Editing a minibinder against an HTH hxlR-type domain-containing protein

The target is an HTH hxlR-type domain-containing protein from Bacteroidota.

Target sequence: MAKLKENSTNSQNRRFFTSCDMTYAVQIIGGRWKILILSALGKEAKRYSQLKKVLPGITERMLTLQLREMEMDGIVHRTVYPEVPPRVEYTLADIGRELLPICAQLHLWGGRHRNAATVNARGTGSKPESQEAGDAIPSKPA

Starting binder: SNGDSEEELEKKAHSIASLWYQLVAIENQGDEAKARRAIKILDEAVESGSLKVMEAAMRELDRFLQ

Binding has not been measured; every structure and outcome here is a computed prediction.

1. Problem: This step edits binder Glu10 to Trp and Ala17 to Gln in helix 1. The parent, meaning the best design so far, is the starting binder, which has no reliable pose on the target. How does the variant stack up on predicted binding? Solution: Behind the parent. Its placement is also uncertain, so contacts cannot explain the loss. Both edits are dropped.

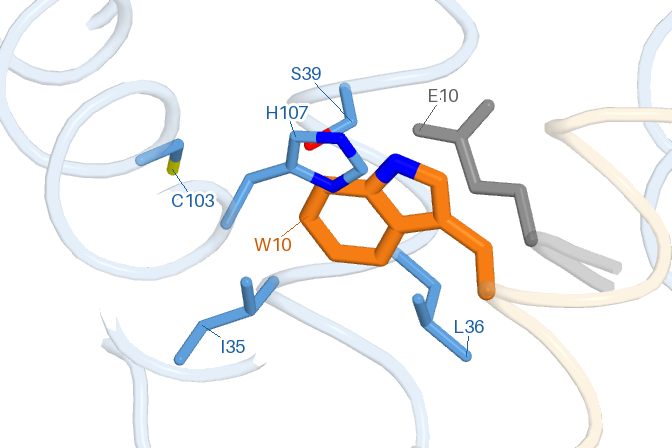
Glu10 to Trp near target Ile35, Leu36 and His107, with the parent overlaid on the variant's pose (old side chain gray, new orange, target residues blue). Only one of the repeated predictions is pictured each time, with dashes for its possible hydrogen bonds; the text goes by what most predictions agree on, which may be fewer bonds.

2. Problem: Binder Tyr21 goes to Phe in helix 1, and Glu47 to Asp in helix 2. Where does the prediction land relative to the parent? Solution: About on par, and the parent stays. The pose remains unresolved, though the conservative chemistry of both edits may explain the tie.

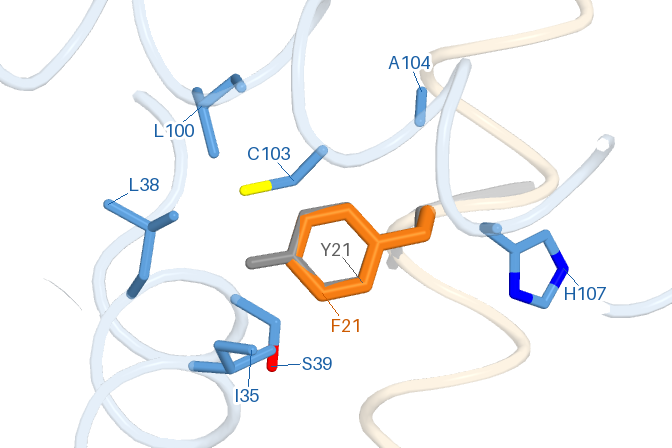
Tyr21 to Phe among target Ile35, Ser39, Ala104 and His107.

3. Problem: Should binder Ser18 to His and Tyr21 to Val, both in helix 1, go into affinity maturation? Solution: No; together they are predicted to undermine binding. Losing the aromatic ring may matter, but there is no dependable pose to confirm it.

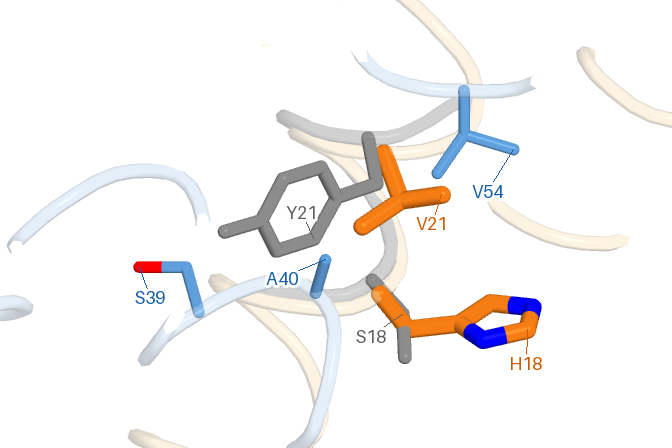
Tyr21 to Val and Ser18 to His near target Ser39, Ala40 and Val54, with the parent overlaid on the variant's pose.

4. Problem: What is the verdict on binder Ser18 to Thr and Asn28 to Asp in helix 1? Solution: Detrimental in the prediction, so neither stays. The pair adds a branched side chain and a negative charge, but with placement unsettled the cause is unclear.

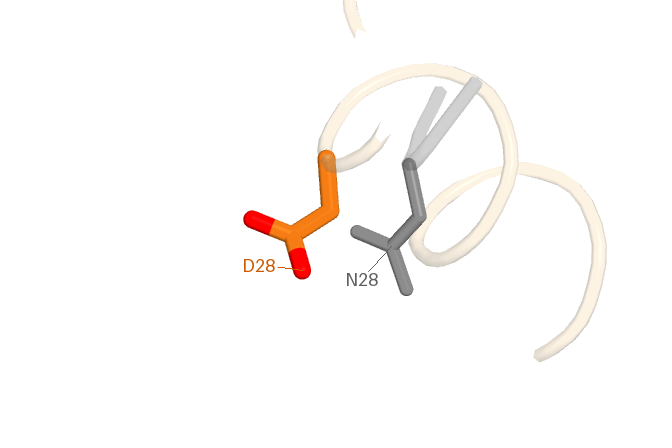
Asn28 to Asp, with the parent overlaid on the variant's pose and no target residue near enough to draw.

5. Problem: Binder Ala13 goes to Phe in helix 1, and Leu65 to Ile in helix 3. How does modelled binding compare with the parent's? Solution: It falls behind, and the pair is discarded. No trustworthy contacts emerge. Both replacements favor helices less than the originals, which might contribute.

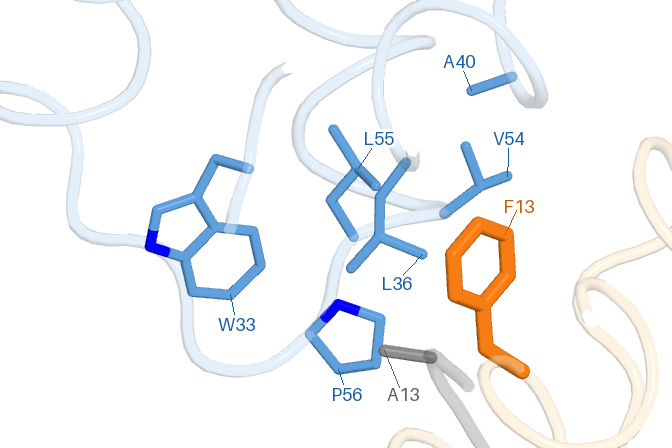
Ala13 to Phe near target Trp33, Leu36, Leu55 and Pro56.

6. Problem: Where does Glu55 to Arg, a charge reversal in binder helix 3, land in the prediction? Solution: Below the parent, so Glu55 stays. Neither design docks convincingly, leaving the loss unexplained.

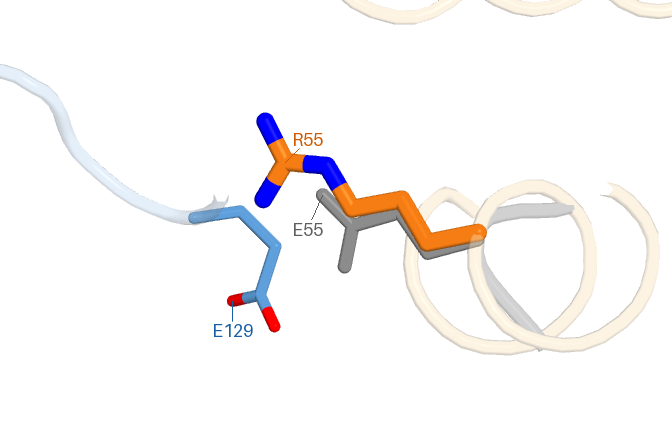
Glu55 to Arg near target Glu129, with the parent overlaid on the variant's pose.

7. Problem: Should Ala13 to Met in binder helix 1 be carried forward? Solution: No; it is expected to weaken binding. The pose is still uncertain, but this lone edit suggests that a longer side chain suits position 13 poorly.

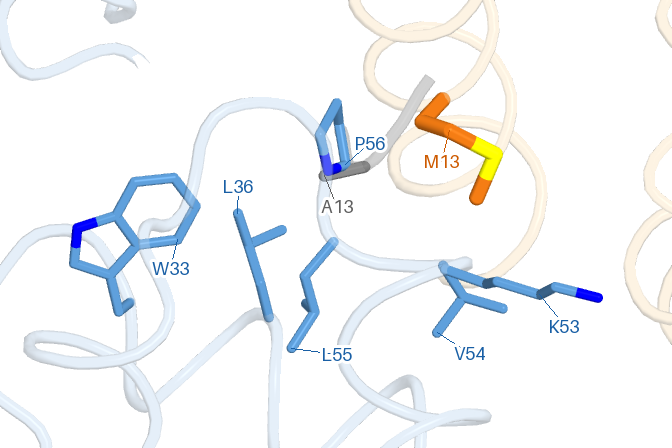
Ala13 to Met near target Trp33, Leu36, Leu55 and Pro56.

8. Problem: What is the verdict on binder Asn28 to Glu in helix 1 with Ile39 to Lys in helix 2? Solution: Beneficial for predicted binding, and this becomes the parent. A credible pose appears, with helix 1 against the target. Glu28 grazes target Pro101, while Lys39 makes no lasting contact. These sparse contacts do not explain the gain, and neither edit can take sole credit.

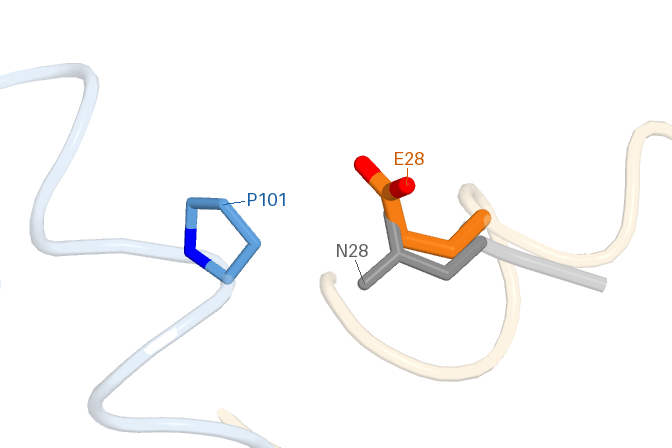
Asn28 to Glu beside target Pro101.

9. Problem: Binder Glu28, which grazes target Pro101, goes to Lys. How does the variant stack up on predicted binding? Solution: Far behind the parent, so Glu28 stays. The pose becomes unreliable. Positive charge may be unwelcome here, although negative charge is no guarantee: Asp lost when paired with Thr18 in step 4.

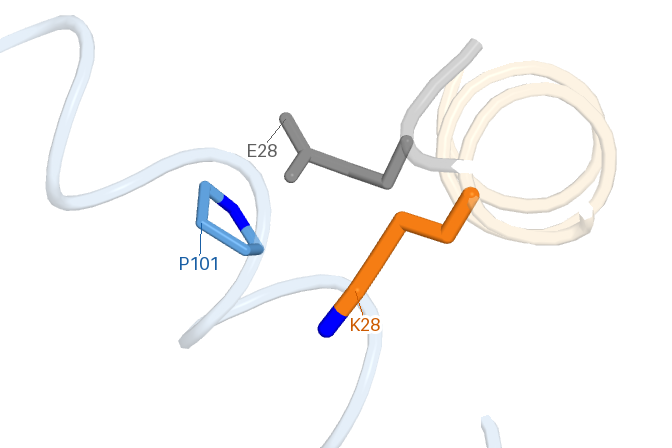
Glu28 to Lys beside target Pro101.

10. Problem: Binder Ala17 goes to Val and Ser18 to Thr. The alanine rests against target Leu36, and the serine brushes target His107. Where does the prediction land? Solution: Far below the parent, and both edits are dropped. The binder loses its defined placement. Two side chains branching close to the backbone may crowd the interface or destabilize helix 1.

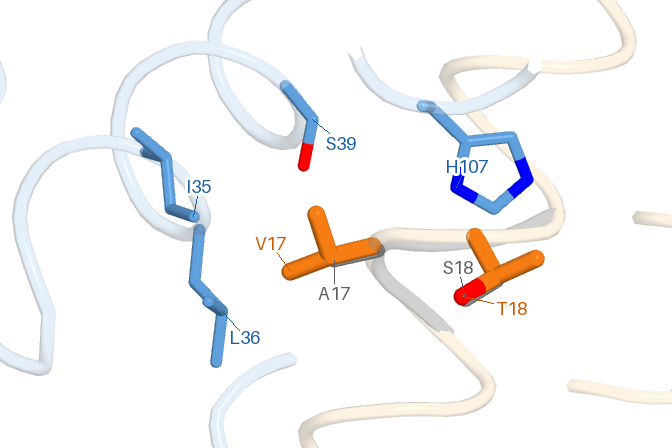
Ala17 to Val and Ser18 to Thr near target Leu36 and His107, with the variant overlaid on the parent's pose.

11. Problem: In binder helix 1, Glu6 goes to Asp and Tyr21 to Leu. Glu6 has no stable target contact. Tyr21 hydrogen-bonds to the backbone of target Ile35 and lies against Ile35, Ser39, Cys103, Ala104 and His107. Should the pair advance? Solution: No; modelled binding weakens. Asp6 remains unengaged. Leu21 loses both the hydrogen bond and the packing with Ile35, keeping the other partners, while binder Leu65 gains contact with target Leu108. Leucine probably fills this site less well than a ring, though its effect is not isolated.

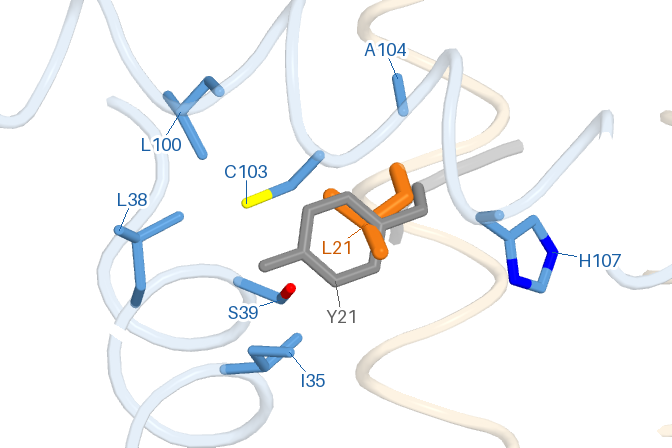
Tyr21 to Leu among target Ile35, Ser39, Cys103, Ala104 and His107.

12. Problem: Binder Ser18, lightly touching target His107, goes to His, and binder Trp20, resting on target Ser39, goes to Leu. What is the verdict on these helix 1 edits? Solution: Detrimental in the prediction, so the parent stays. No clear pose survives. Every variant altering Ser18 has lost, hinting that larger residues fit poorly there, but each carries a second edit.

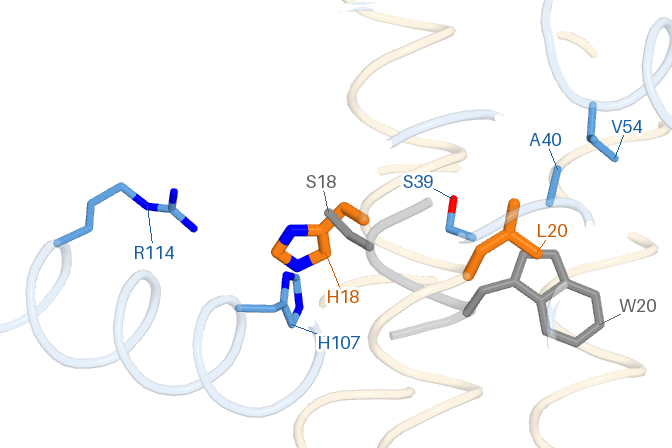
Trp20 to Leu and Ser18 to His near target Ser39, Ala40 and His107.

13. Problem: Binder Tyr21, hydrogen-bonded to target Ile35 and nestled against the helices bearing Ser39 and His107, goes to Trp. How does computed binding compare? Solution: Roughly level with the parent, and Tyr21 stays. Trp loses the hydrogen bond but keeps the packing partners and adds target Leu38 and Leu100. Broader nonpolar contact may offset the lost bond. Alongside the Phe result, this suggests that the ring matters more than the hydroxyl.

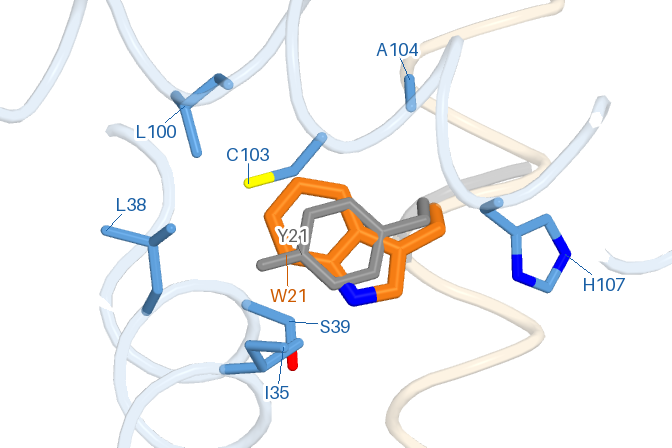
Tyr21 to Trp among target Ile35, Leu38, Leu100 and His107.

14. Problem: In binder helix 1, Glu7 goes to Phe and Trp20 to Thr. Glu7 has no consistent partner, while Trp20 leans on target Ser39. Where does the prediction land? Solution: Above the parent, and both edits are kept. Phe7 finds no consistent partner either, and Thr20 still touches Ser39. A compact polar residue may suit that serine better than a bulky ring, but Phe7 could also contribute.

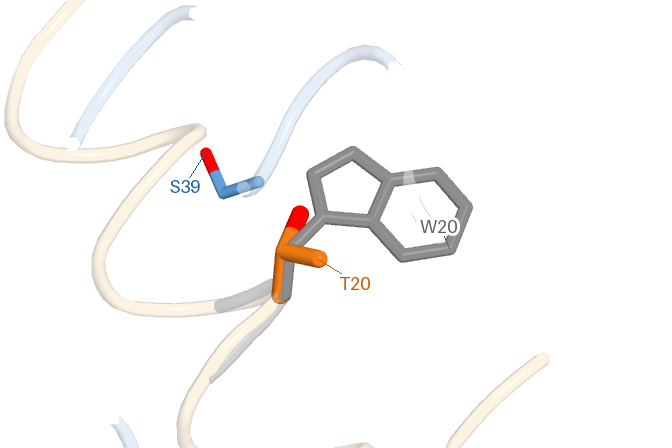
Trp20 to Thr beside target Ser39.

15. Problem: Binder Ala13 sits against target loop residues Leu55 and Pro56. Should Ala13 to Leu go into affinity maturation? Solution: No; it is predicted to undermine binding severely. Leu keeps those partners and reaches target Trp33 and Leu36, but binder Leu9, Lys12 and Ala17 lose their respective contacts with target Gly57, Pro56 and Leu36. The added bulk probably props the helix away from the surface.

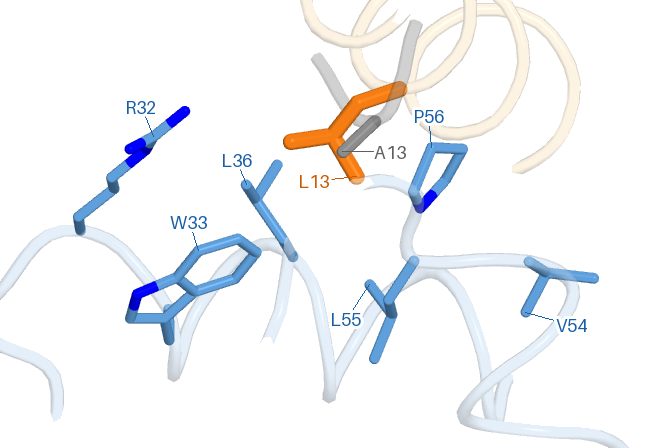
Ala13 to Leu among target Trp33, Leu36, Leu55 and Pro56.

16. Problem: Binder Ala13, against target Leu55 and Pro56, goes to Met, and binder Ala17, against target Leu36, goes to Leu. What is the verdict? Solution: Strongly detrimental to predicted binding, and neither is kept. The pose is no longer dependable. Enlarging residues a helical turn apart plausibly prevents this face from approaching the target closely.

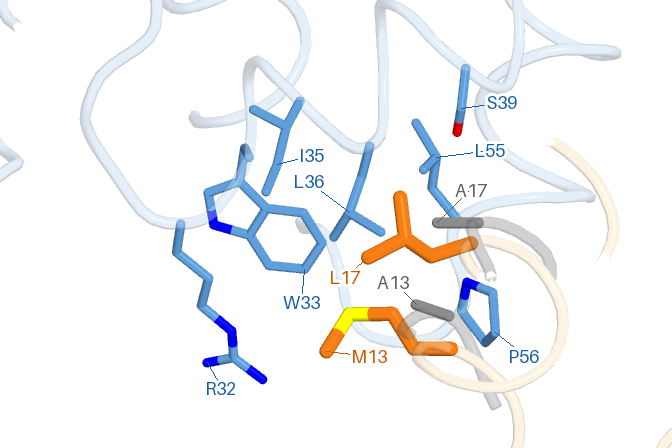
Ala13 to Met and Ala17 to Leu near target Trp33, Leu36, Leu55 and Pro56.

17. Problem: Binder Thr20, in contact with target Ser39, goes to Asn. How does the variant stack up on predicted binding? Solution: Far ahead, and it becomes the parent. Asn20 keeps the contact and adds a hydrogen bond to the Ser39 backbone. Its amide likely has the reach and geometry for a bond that threonine does not make.

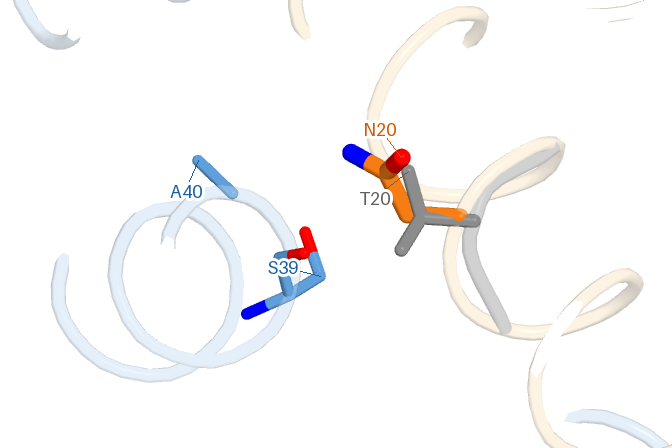
Thr20 to Asn beside target Ser39 and Ala40.

18. Problem: Binder Ala13 now rests only on target Pro56. Where does Ala13 to Leu land relative to this parent? Solution: Below it in predicted binding, so Ala13 stays. Leu adds target Trp33, Leu36 and Leu55, yet binder Leu9 parts from target Gly57 and binder Ala17 from target Leu36. Again, extra local packing seems to come at the neighbors' expense.

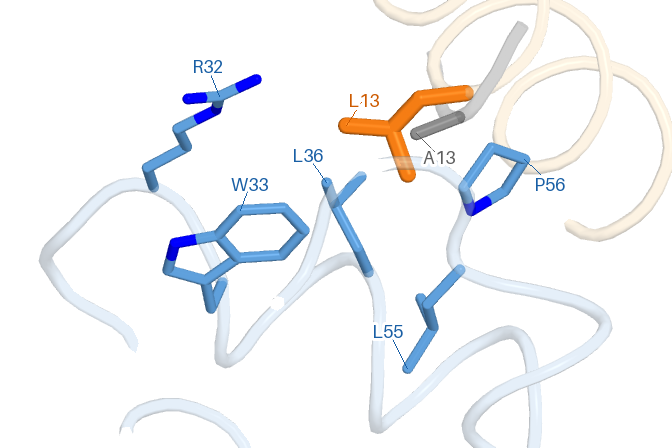
Ala13 to Leu near target Arg32, Trp33, Leu36, Leu55 and Pro56.

The best design comes from step 17 and differs from the start by Glu7 to Phe, Trp20 to Asn, Asn28 to Glu and Ile39 to Lys. Its predicted binding is far better, and its interface is confidently modelled.

Final binder: SNGDSEFELEKKAHSIASLNYQLVAIEEQGDEAKARRAKKILDEAVESGSLKVMEAAMRELDRFLQ

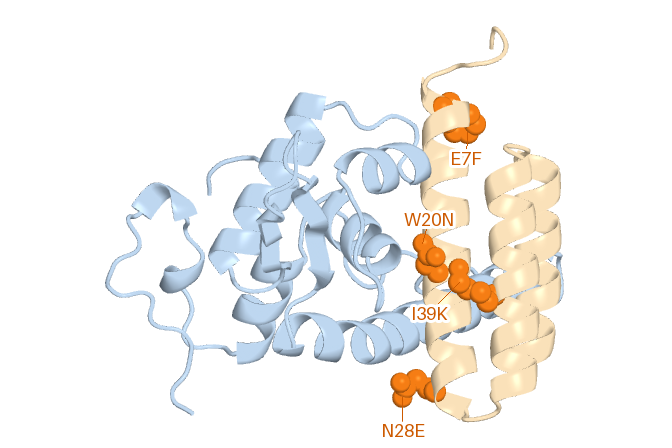
The final complex, with the target pale blue, the binder pale orange and side chains differing from the start as orange spheres.

The predictions favor a binder that lays helix 1 closely along this target. Binder Leu9, Lys12, Ala13 and Ile16 meet the target loop from Val54 to Gly57, and binder Ala17 meets target Leu36. Farther along, binder Val24 and Ala25 provide nonpolar contact with target Leu100, Ala104 and Leu108.

In between, the favored binder residues are Asn at 20, bonding to the backbone of target Ser39, and an aromatic ring at 21, where Tyr and Trp fare similarly. Glu is much preferred to Lys at 28. The predictions argue against enlarging Ala13, even when that adds contacts. More tentatively, since the evidence comes from paired edits, they also disfavor larger residues at 17 and 18 and aliphatic replacements for the ring at 21.